Designing an antibody Fv against the chaperone NapD

How does an antibody hold a surface that is greasy in some places and charged or polar in others? This site on NapD, a chaperone from Pseudomonadota, spans helix, strand and loop, with hydrophobic side chains among acids and amides. A binder has to cover the greasy parts while repaying polar groups for the water they lose.

The target sequence is: MNISSIIVIPHPERVAAVRARLQTLPGVEVHAVSAEGKMIATIETAGDRETIELFESINLLDGVMSASMVYHQQENDPEAPVSVEVSPPRDATALA

The starting Fv is: VH: QVQLVQSGAELKKPGSSVKVSCKASGYTSTGLLFNWVKQAPGQGLEWIGRINSNDGYAHYNQDFKDKATLTVDKSTNTAYMELSSLRSEDTAVYYCARLYLNSLIDWGQGTLVTVSS VL: DIQMTQSPSTLSASVGDRVTITCKASENIFNVLSWYQQKPGKAPKLLIYGASNLHTGVPSRFSGSGSGTDFTLTISSLQPDDFATYYCGQNVGAPITFGQGTKVEVK

Predicted structure:
Amino acid sequence: MNISSIIVIPHPERVAAVRARLQTLPGVEVHAVSAEGKMIATIETAGDRETIELFESINLLDGVMSASMVYHQQENDPEAPVSVEVSPPRDATALA
Amino acid sequence: QVQLVQSGAELKKPGSSVKVSCKASGYTSTGLLFNWVKQAPGQGLEWIGRINSNDGYAHYNQDFKDKATLTVDKSTNTAYMELSSLRSEDTAVYYCARLYLNSLIDWGQGTLVTVSS
Amino acid sequence: DIQMTQSPSTLSASVGDRVTITCKASENIFNVLSWYQQKPGKAPKLLIYGASNLHTGVPSRFSGSGSGTDFTLTISSLQPDDFATYYCGQNVGAPITFGQGTKVEVK
């Protein structure tokens, strides 16, 4: 379970449309919208790959000028099954 | 992997314009965030702007809003930057770069634009 | 705009030295900081994203730390390939801004 904070900057004339679109995305919650239209949101997903995919799709949405991931935390459950090998530091770049 | 290939060097007179291209290849995503960066001789990096290839909407550094115009051709995955009213201080290497994971992860090879009288 | 200040502007070092470069943001940029390396005549290349994450293929002698406004790039044991200019850059919002660069040169 991963929770990441993002900043979304919409085109000035698309603030309402972008907010509405974000609110339809599973795991996305918009927490604040500034007077200038800057949005603070969270992404909650099952893992790093899903977080990256969702974040990058938000960055490419029509009406979005930019999105930035400003906090990324993986929640560890100490009682979870040990199915993950001891790994090097987590790599958030699940690229190609 | 994404590769960015830019058009060749340009030698221009003051007052003219130039259009630099940046073609993206080697991926299957639905779009790209093309960014343009200026580096004058012996100087640091200066962000010019960004364009989303999906909607063609550009966002500019205020310092470049009257100098640069960004466009994109979705069908060829090619971004363009046009610099107008060229002056000697526009002499620089211009890079295109792809924004991914909060960072400029892939860079073109750069295009030298020289403005001389 | 968020201003990024690097120090030092130039440093002289020998192979094997521990090198530390700092970058300070004029306001909180969380961990949204990247480090780039550039050699003469070449495009910049990404070293570190998210303040501390090594990009694919970057040697483990490179490390990044910090959050908020104060960030550090460290090269634990300088190699001949590491003589270059280094830039920090932030992308919390637009415009993206860079530090002025730090040239690491042969002592």

Binder residues are marked HC or LC, for heavy or light chain, and unmarked residues belong to NapD. Numbering runs sequentially along each chain, without an antibody numbering scheme. Every structure and every change in binding described here is a prediction, not a measurement.

What does LC Ala94Pro do in CDR-L3, where the alanine only grazes Ile9? The variant is a better predicted binder and becomes the best design so far. The pose shifts and the proline rests against Ser66. Its ring may add contact while stiffening the loop beside the target's strand.

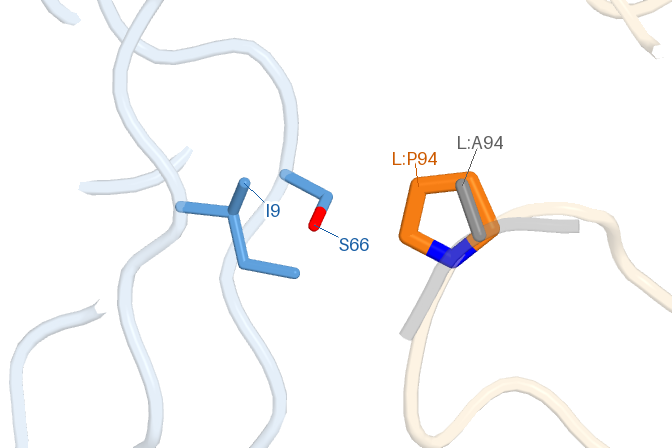
LC Ala94Pro near Ile9 and Ser66, with the old side chain gray, the new one orange and target residues blue. Here and below, any dashes link polar atoms that lie close in one sampled model; a bond that most other predictions lack is treated as absent in the text.

And HC Thr28Asn, at a CDR-H1 position with no lasting target contact? Predicted affinity is about the same, and the edit is not kept. Although the pose moves, the asparagine finds no steady partner either, which probably explains the indifference.

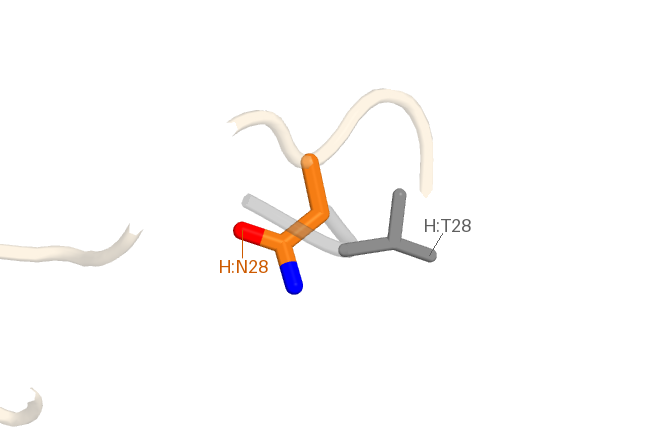
HC Thr28Asn, with no target residue near enough to be drawn.

What follows from HC Asn102Tyr, where the CDR-H3 asparagine hydrogen-bonds to the backbone of Met69? This variant is expected to be a much weaker binder. No reliable pose emerges, so its contacts are unknown. A large ring plausibly cannot stand in for a compact amide against the strand.

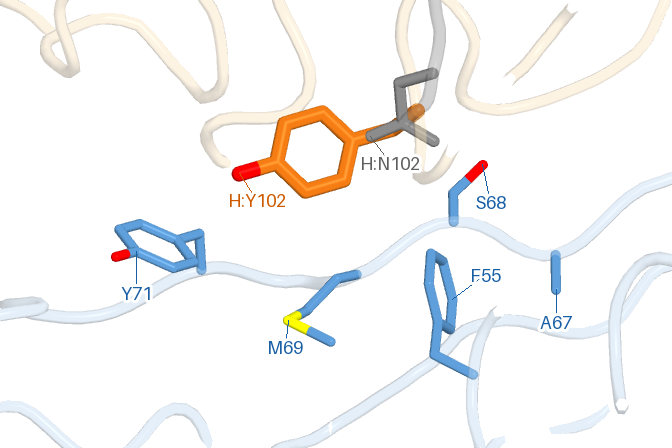
HC Asn102Tyr with Phe55, Ala67, Ser68, Met69 and Tyr71.

How does HC Tyr57Trp fare, given that this CDR-H2 tyrosine lies against His11? Predicted affinity hardly changes, and tyrosine stays. Tryptophan also leans on His11, and LC Phe30 picks up Pro89. The extra ring area seems to offer no advantage.

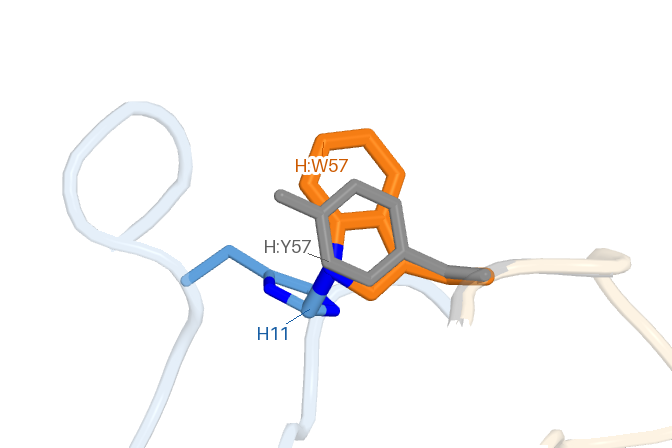
HC Tyr57Trp beside His11, with the old binder laid onto the new pose.

What about LC Asn91Arg, at a CDR-L3 residue whose backbone hydrogen-bonds to Ser68? It is a far poorer predicted binder. Arginine keeps that bond and adds others to Asn59, Ser68 and the Ala67 backbone, and further contacts appear as the pose shifts. However, LC Val92 loses its backbone bond to Ser68, and LC Pro94 leaves Ser66. Fitting in the long, charged side chain may cost more than its new bonds return.

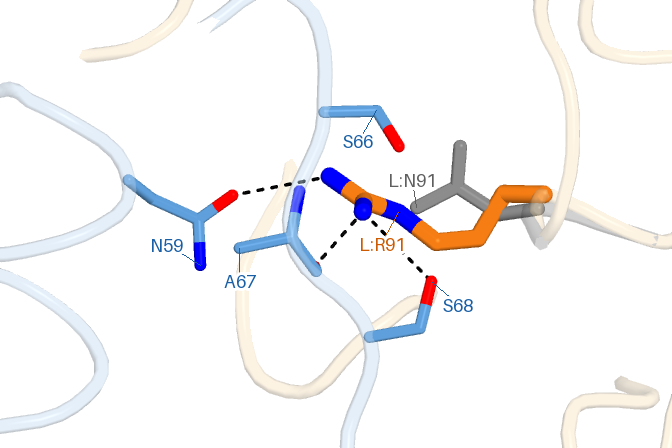
LC Asn91Arg with Asn59, Ser66, Ala67 and Ser68, the old binder laid onto the new pose.

Does HC Thr30Leu matter, where the CDR-H1 threonine just brushes Leu60? Predicted binding is essentially unchanged, so the edit is left behind. Even in a shifted pose, leucine scarcely reaches Leu60, and probably buries little of its surface there.

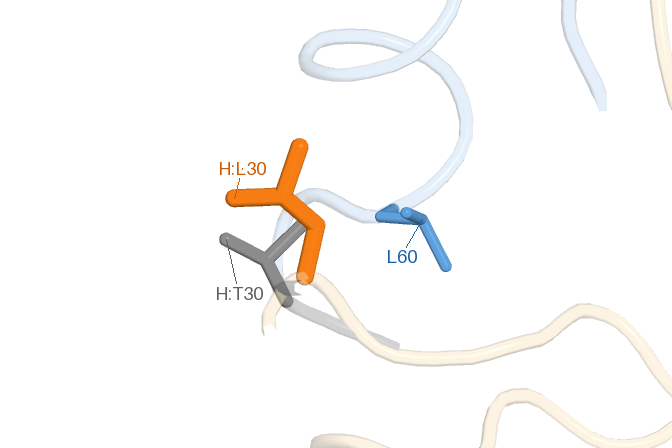
HC Thr30Leu near Leu60, with the old binder laid onto the new pose.

What comes of HC Asp55Val? This CDR-H2 aspartate sits against the like-charged Asp62 and hydrogen-bonds to the Gly63 backbone. Predicted affinity stays about level, and aspartate remains. Valine still touches Asp62, the pose moves, and LC Phe30 meets His72. Relief from repulsion may be cancelled by the lost hydrogen bond.

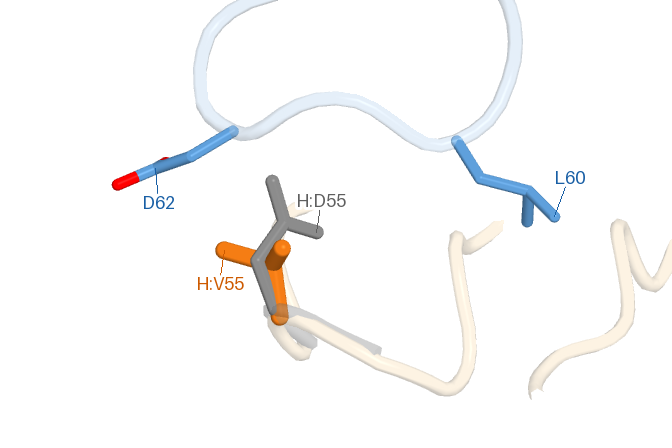
HC Asp55Val near Leu60 and Asp62, with the old binder laid onto the new pose.

What happens with HC Tyr100Pro, where the CDR-H3 ring lies along Glu56? Predicted affinity is much lower. Proline holds no steady contact, and in the altered pose HC Leu101 loses its backbone bond to Glu56 while LC Val32 leaves Val70. The edit likely both removes a broad packing surface and bends the loop away from the helix.

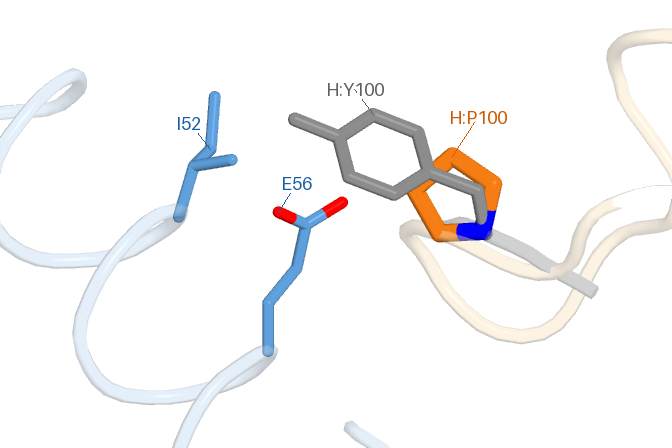
HC Tyr100Pro with Ile52 and Glu56.

How does the site respond to HC Asn52Trp, when this CDR-H2 asparagine touches Leu60 and hydrogen-bonds to its backbone? The result is a much poorer predicted binder, for which no dependable pose is found. Tryptophan is probably too bulky to preserve the amide's close approach.

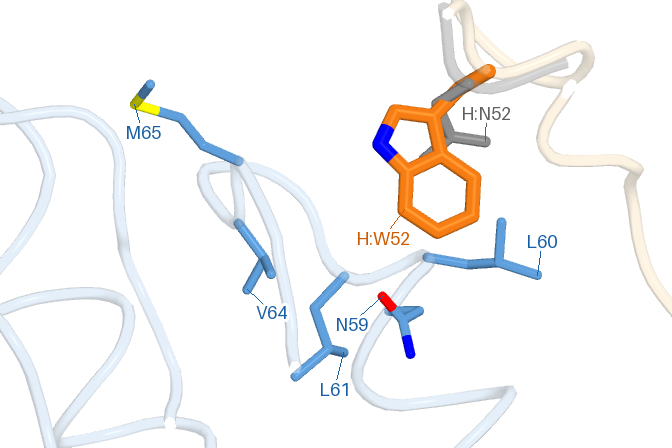
HC Asn52Trp with Asn59, Leu60, Leu61, Val64 and Met65.

What is the effect of HC Leu99Glu, at a CDR-H3 leucine in only faint contact with Asn59? The variant is expected to be a stronger binder and is now the best design so far. Glutamate itself only skims Glu56 and Asn59, but the pose adjusts, and HC Asn102 gains contact with Phe55 and a bond to the Ala67 backbone. The benefit may be indirect, coming from a better-seated loop.

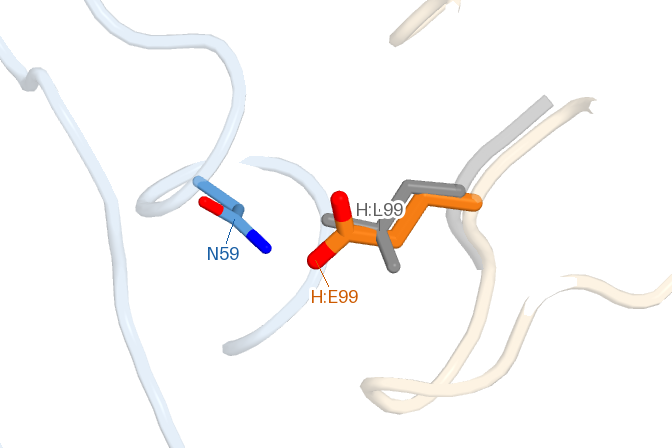
HC Leu99Glu beside Asn59.

And HC Asn54Lys, replacing a CDR-H2 amide that hydrogen-bonds to the Leu60 backbone? Predicted affinity is much as before, and the edit is not adopted. Lysine hardly reaches Leu60, and HC Arg50 loses its bond to the Met65 backbone. The contacts do not explain why these losses cost so little.

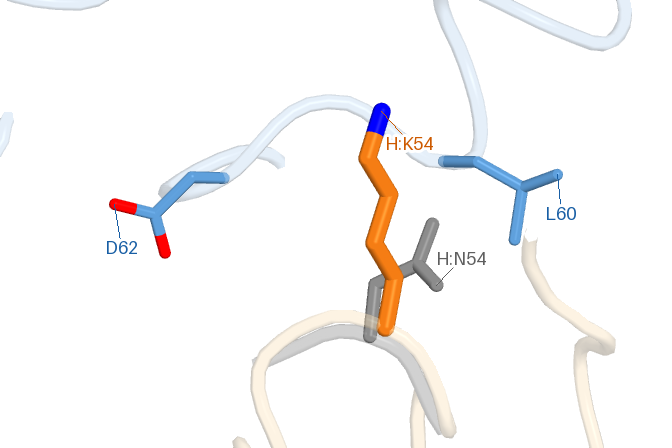
HC Asn54Lys near Leu60 and Asp62.

Where does HC Leu33Phe lead, with the CDR-H1 leucine nestled against Asn59 and Leu60? This design is expected to be a far weaker binder. Phenylalanine touches the same residues, but the pose shifts. The partners alone do not account for the drop, though a rigid ring may crowd a space that suits leucine.

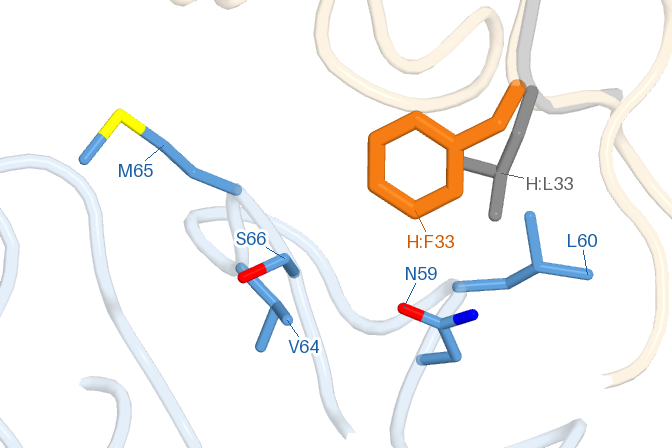
HC Leu33Phe with Asn59, Leu60, Val64, Met65 and Ser66, the old binder laid onto the new pose.

What does HC Tyr100Phe change, now that the tyrosine contacts both Ile52 and Glu56? Predicted affinity is higher, making this the best design so far. Phenylalanine keeps those partners and adds Ala96. As the pose shifts, HC Leu101 gains Phe55 and Ala92, and HC Ile105 meets Thr93. Taken with the proline result, this suggests that the ring is the useful part, and that it settles more easily without a hydroxyl to bury.

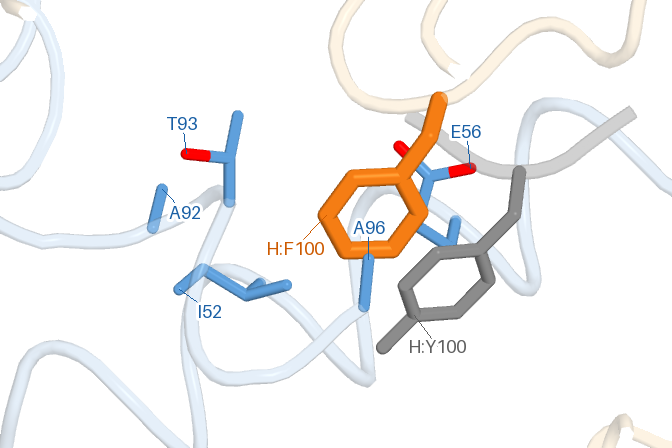
HC Tyr100Phe with Ile52, Glu56, Ala92, Thr93 and Ala96.

What about HC Leu101Asn? This CDR-H3 leucine presses on Ile52, Phe55 and Ala92, while its backbone bonds to Glu56. The variant is a poorer predicted binder. Asparagine retains the backbone bond but none of the packing, and neighbouring contacts with Val86, Thr93 and Ala96 also go. A polar amide seems ill suited to this greasy patch.

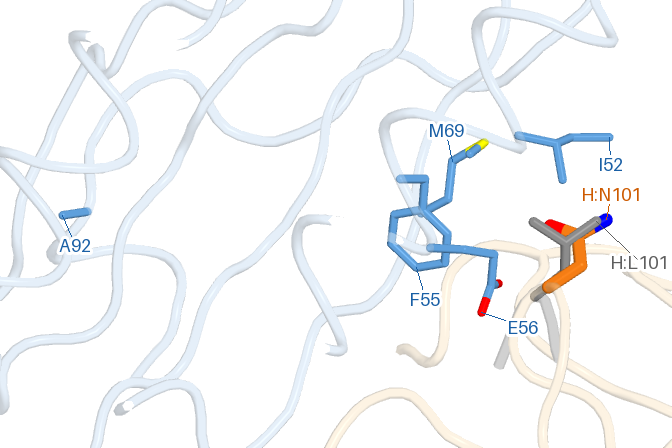
HC Leu101Asn with Ile52, Phe55, Glu56, Met69 and Ala92.

How does HC Tyr57Leu fare at the position that rests on His11? It is a better predicted binder and takes over as the best design so far. Leucine maintains the His11 contact, and in the shifted pose HC Asn52 gains a bond to the Leu61 backbone. Meanwhile HC Phe100 releases Ala96, and HC Leu101 releases Phe55 and Ala92. Since tryptophan brought no predicted gain, a smaller nonpolar side chain may let CDR-H2 sit more comfortably.

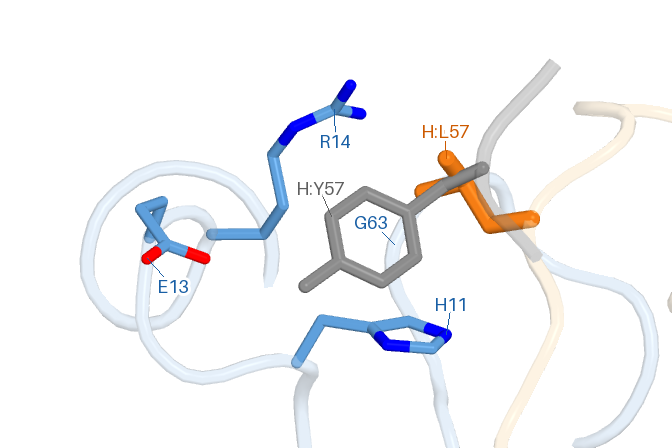
HC Tyr57Leu with His11, Glu13, Arg14 and Gly63.

Does HC Asn54Glu make a difference, given the asparagine's bond to the Leu60 backbone? Predicted affinity is about equal, and asparagine is retained. Glutamate simply lies against Leu60, while HC Arg50 leaves Ser66 and HC Asn52 loses its Leu61 bond. With either charge tolerated, this position appears to contribute little.

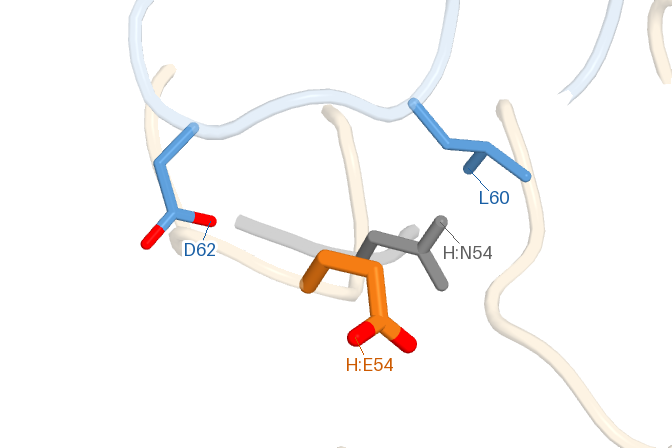
HC Asn54Glu near Leu60 and Asp62.

What results from HC Asn102Met, where the asparagine now touches Phe55 and Ser68 and bonds to the backbones of Ala67 and Met69? Predicted affinity is far lower, and the complex cannot be modelled with confidence. Methionine is flexible but cannot supply the amide's hydrogen bonds. Alongside the tyrosine result, this points to a need for a small polar group.

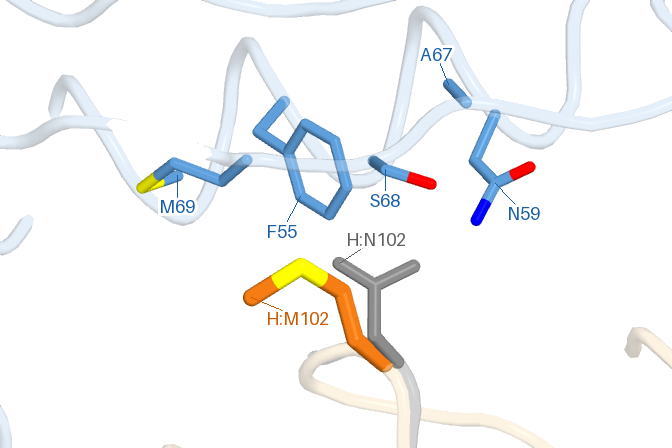
HC Asn102Met with Phe55, Asn59, Ala67, Ser68 and Met69, the variant laid onto the earlier design's pose.

Which design is best overall? It carries LC Ala94Pro + HC Leu99Glu + HC Tyr100Phe + HC Tyr57Leu and is a far better predicted binder than the start. In its confidently modelled interface, HC Glu99 hydrogen-bonds to Asn59.

Its sequence is: VH: QVQLVQSGAELKKPGSSVKVSCKASGYTSTGLLFNWVKQAPGQGLEWIGRINSNDGLAHYNQDFKDKATLTVDKSTNTAYMELSSLRSEDTAVYYCAREFLNSLIDWGQGTLVTVSS VL: DIQMTQSPSTLSASVGDRVTITCKASENIFNVLSWYQQKPGKAPKLLIYGASNLHTGVPSRFSGSGSGTDFTLTISSLQPDDFATYYCGQNVGPPITFGQGTKVEVK

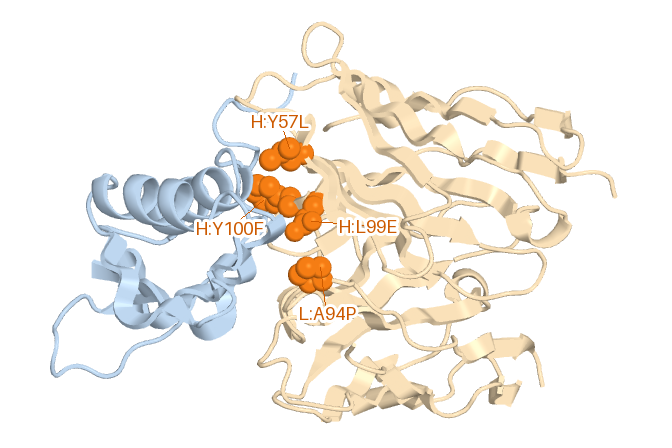
The whole final complex, with the target pale blue, the binder pale orange and the side chains that differ from the start as orange spheres.

So what does NapD want from a binder? Along the helix, the predictions favor nonpolar packing, with phenylalanine at HC 100 over Glu56, leucine at HC 101 against Ile52, and leucine at HC 33 against Asn59 and Leu60. They favor small amides facing the target's backbone: HC Asn102 at Ala67 and Met69, and HC Asn52 at Leu60 and Leu61. They also favor glutamate at HC 99 near Asn59, leucine at HC 57 beside His11, and proline at LC 94, with the backbones of LC Asn91 and LC Val92 holding Ser68.

The predictions argue against bulkier replacements at HC 33, HC 52, HC 102 and LC 91, against proline at HC 100, and against a polar amide at HC 101. The edits tried at HC 28, HC 30, HC 54 and HC 55 make little predicted difference.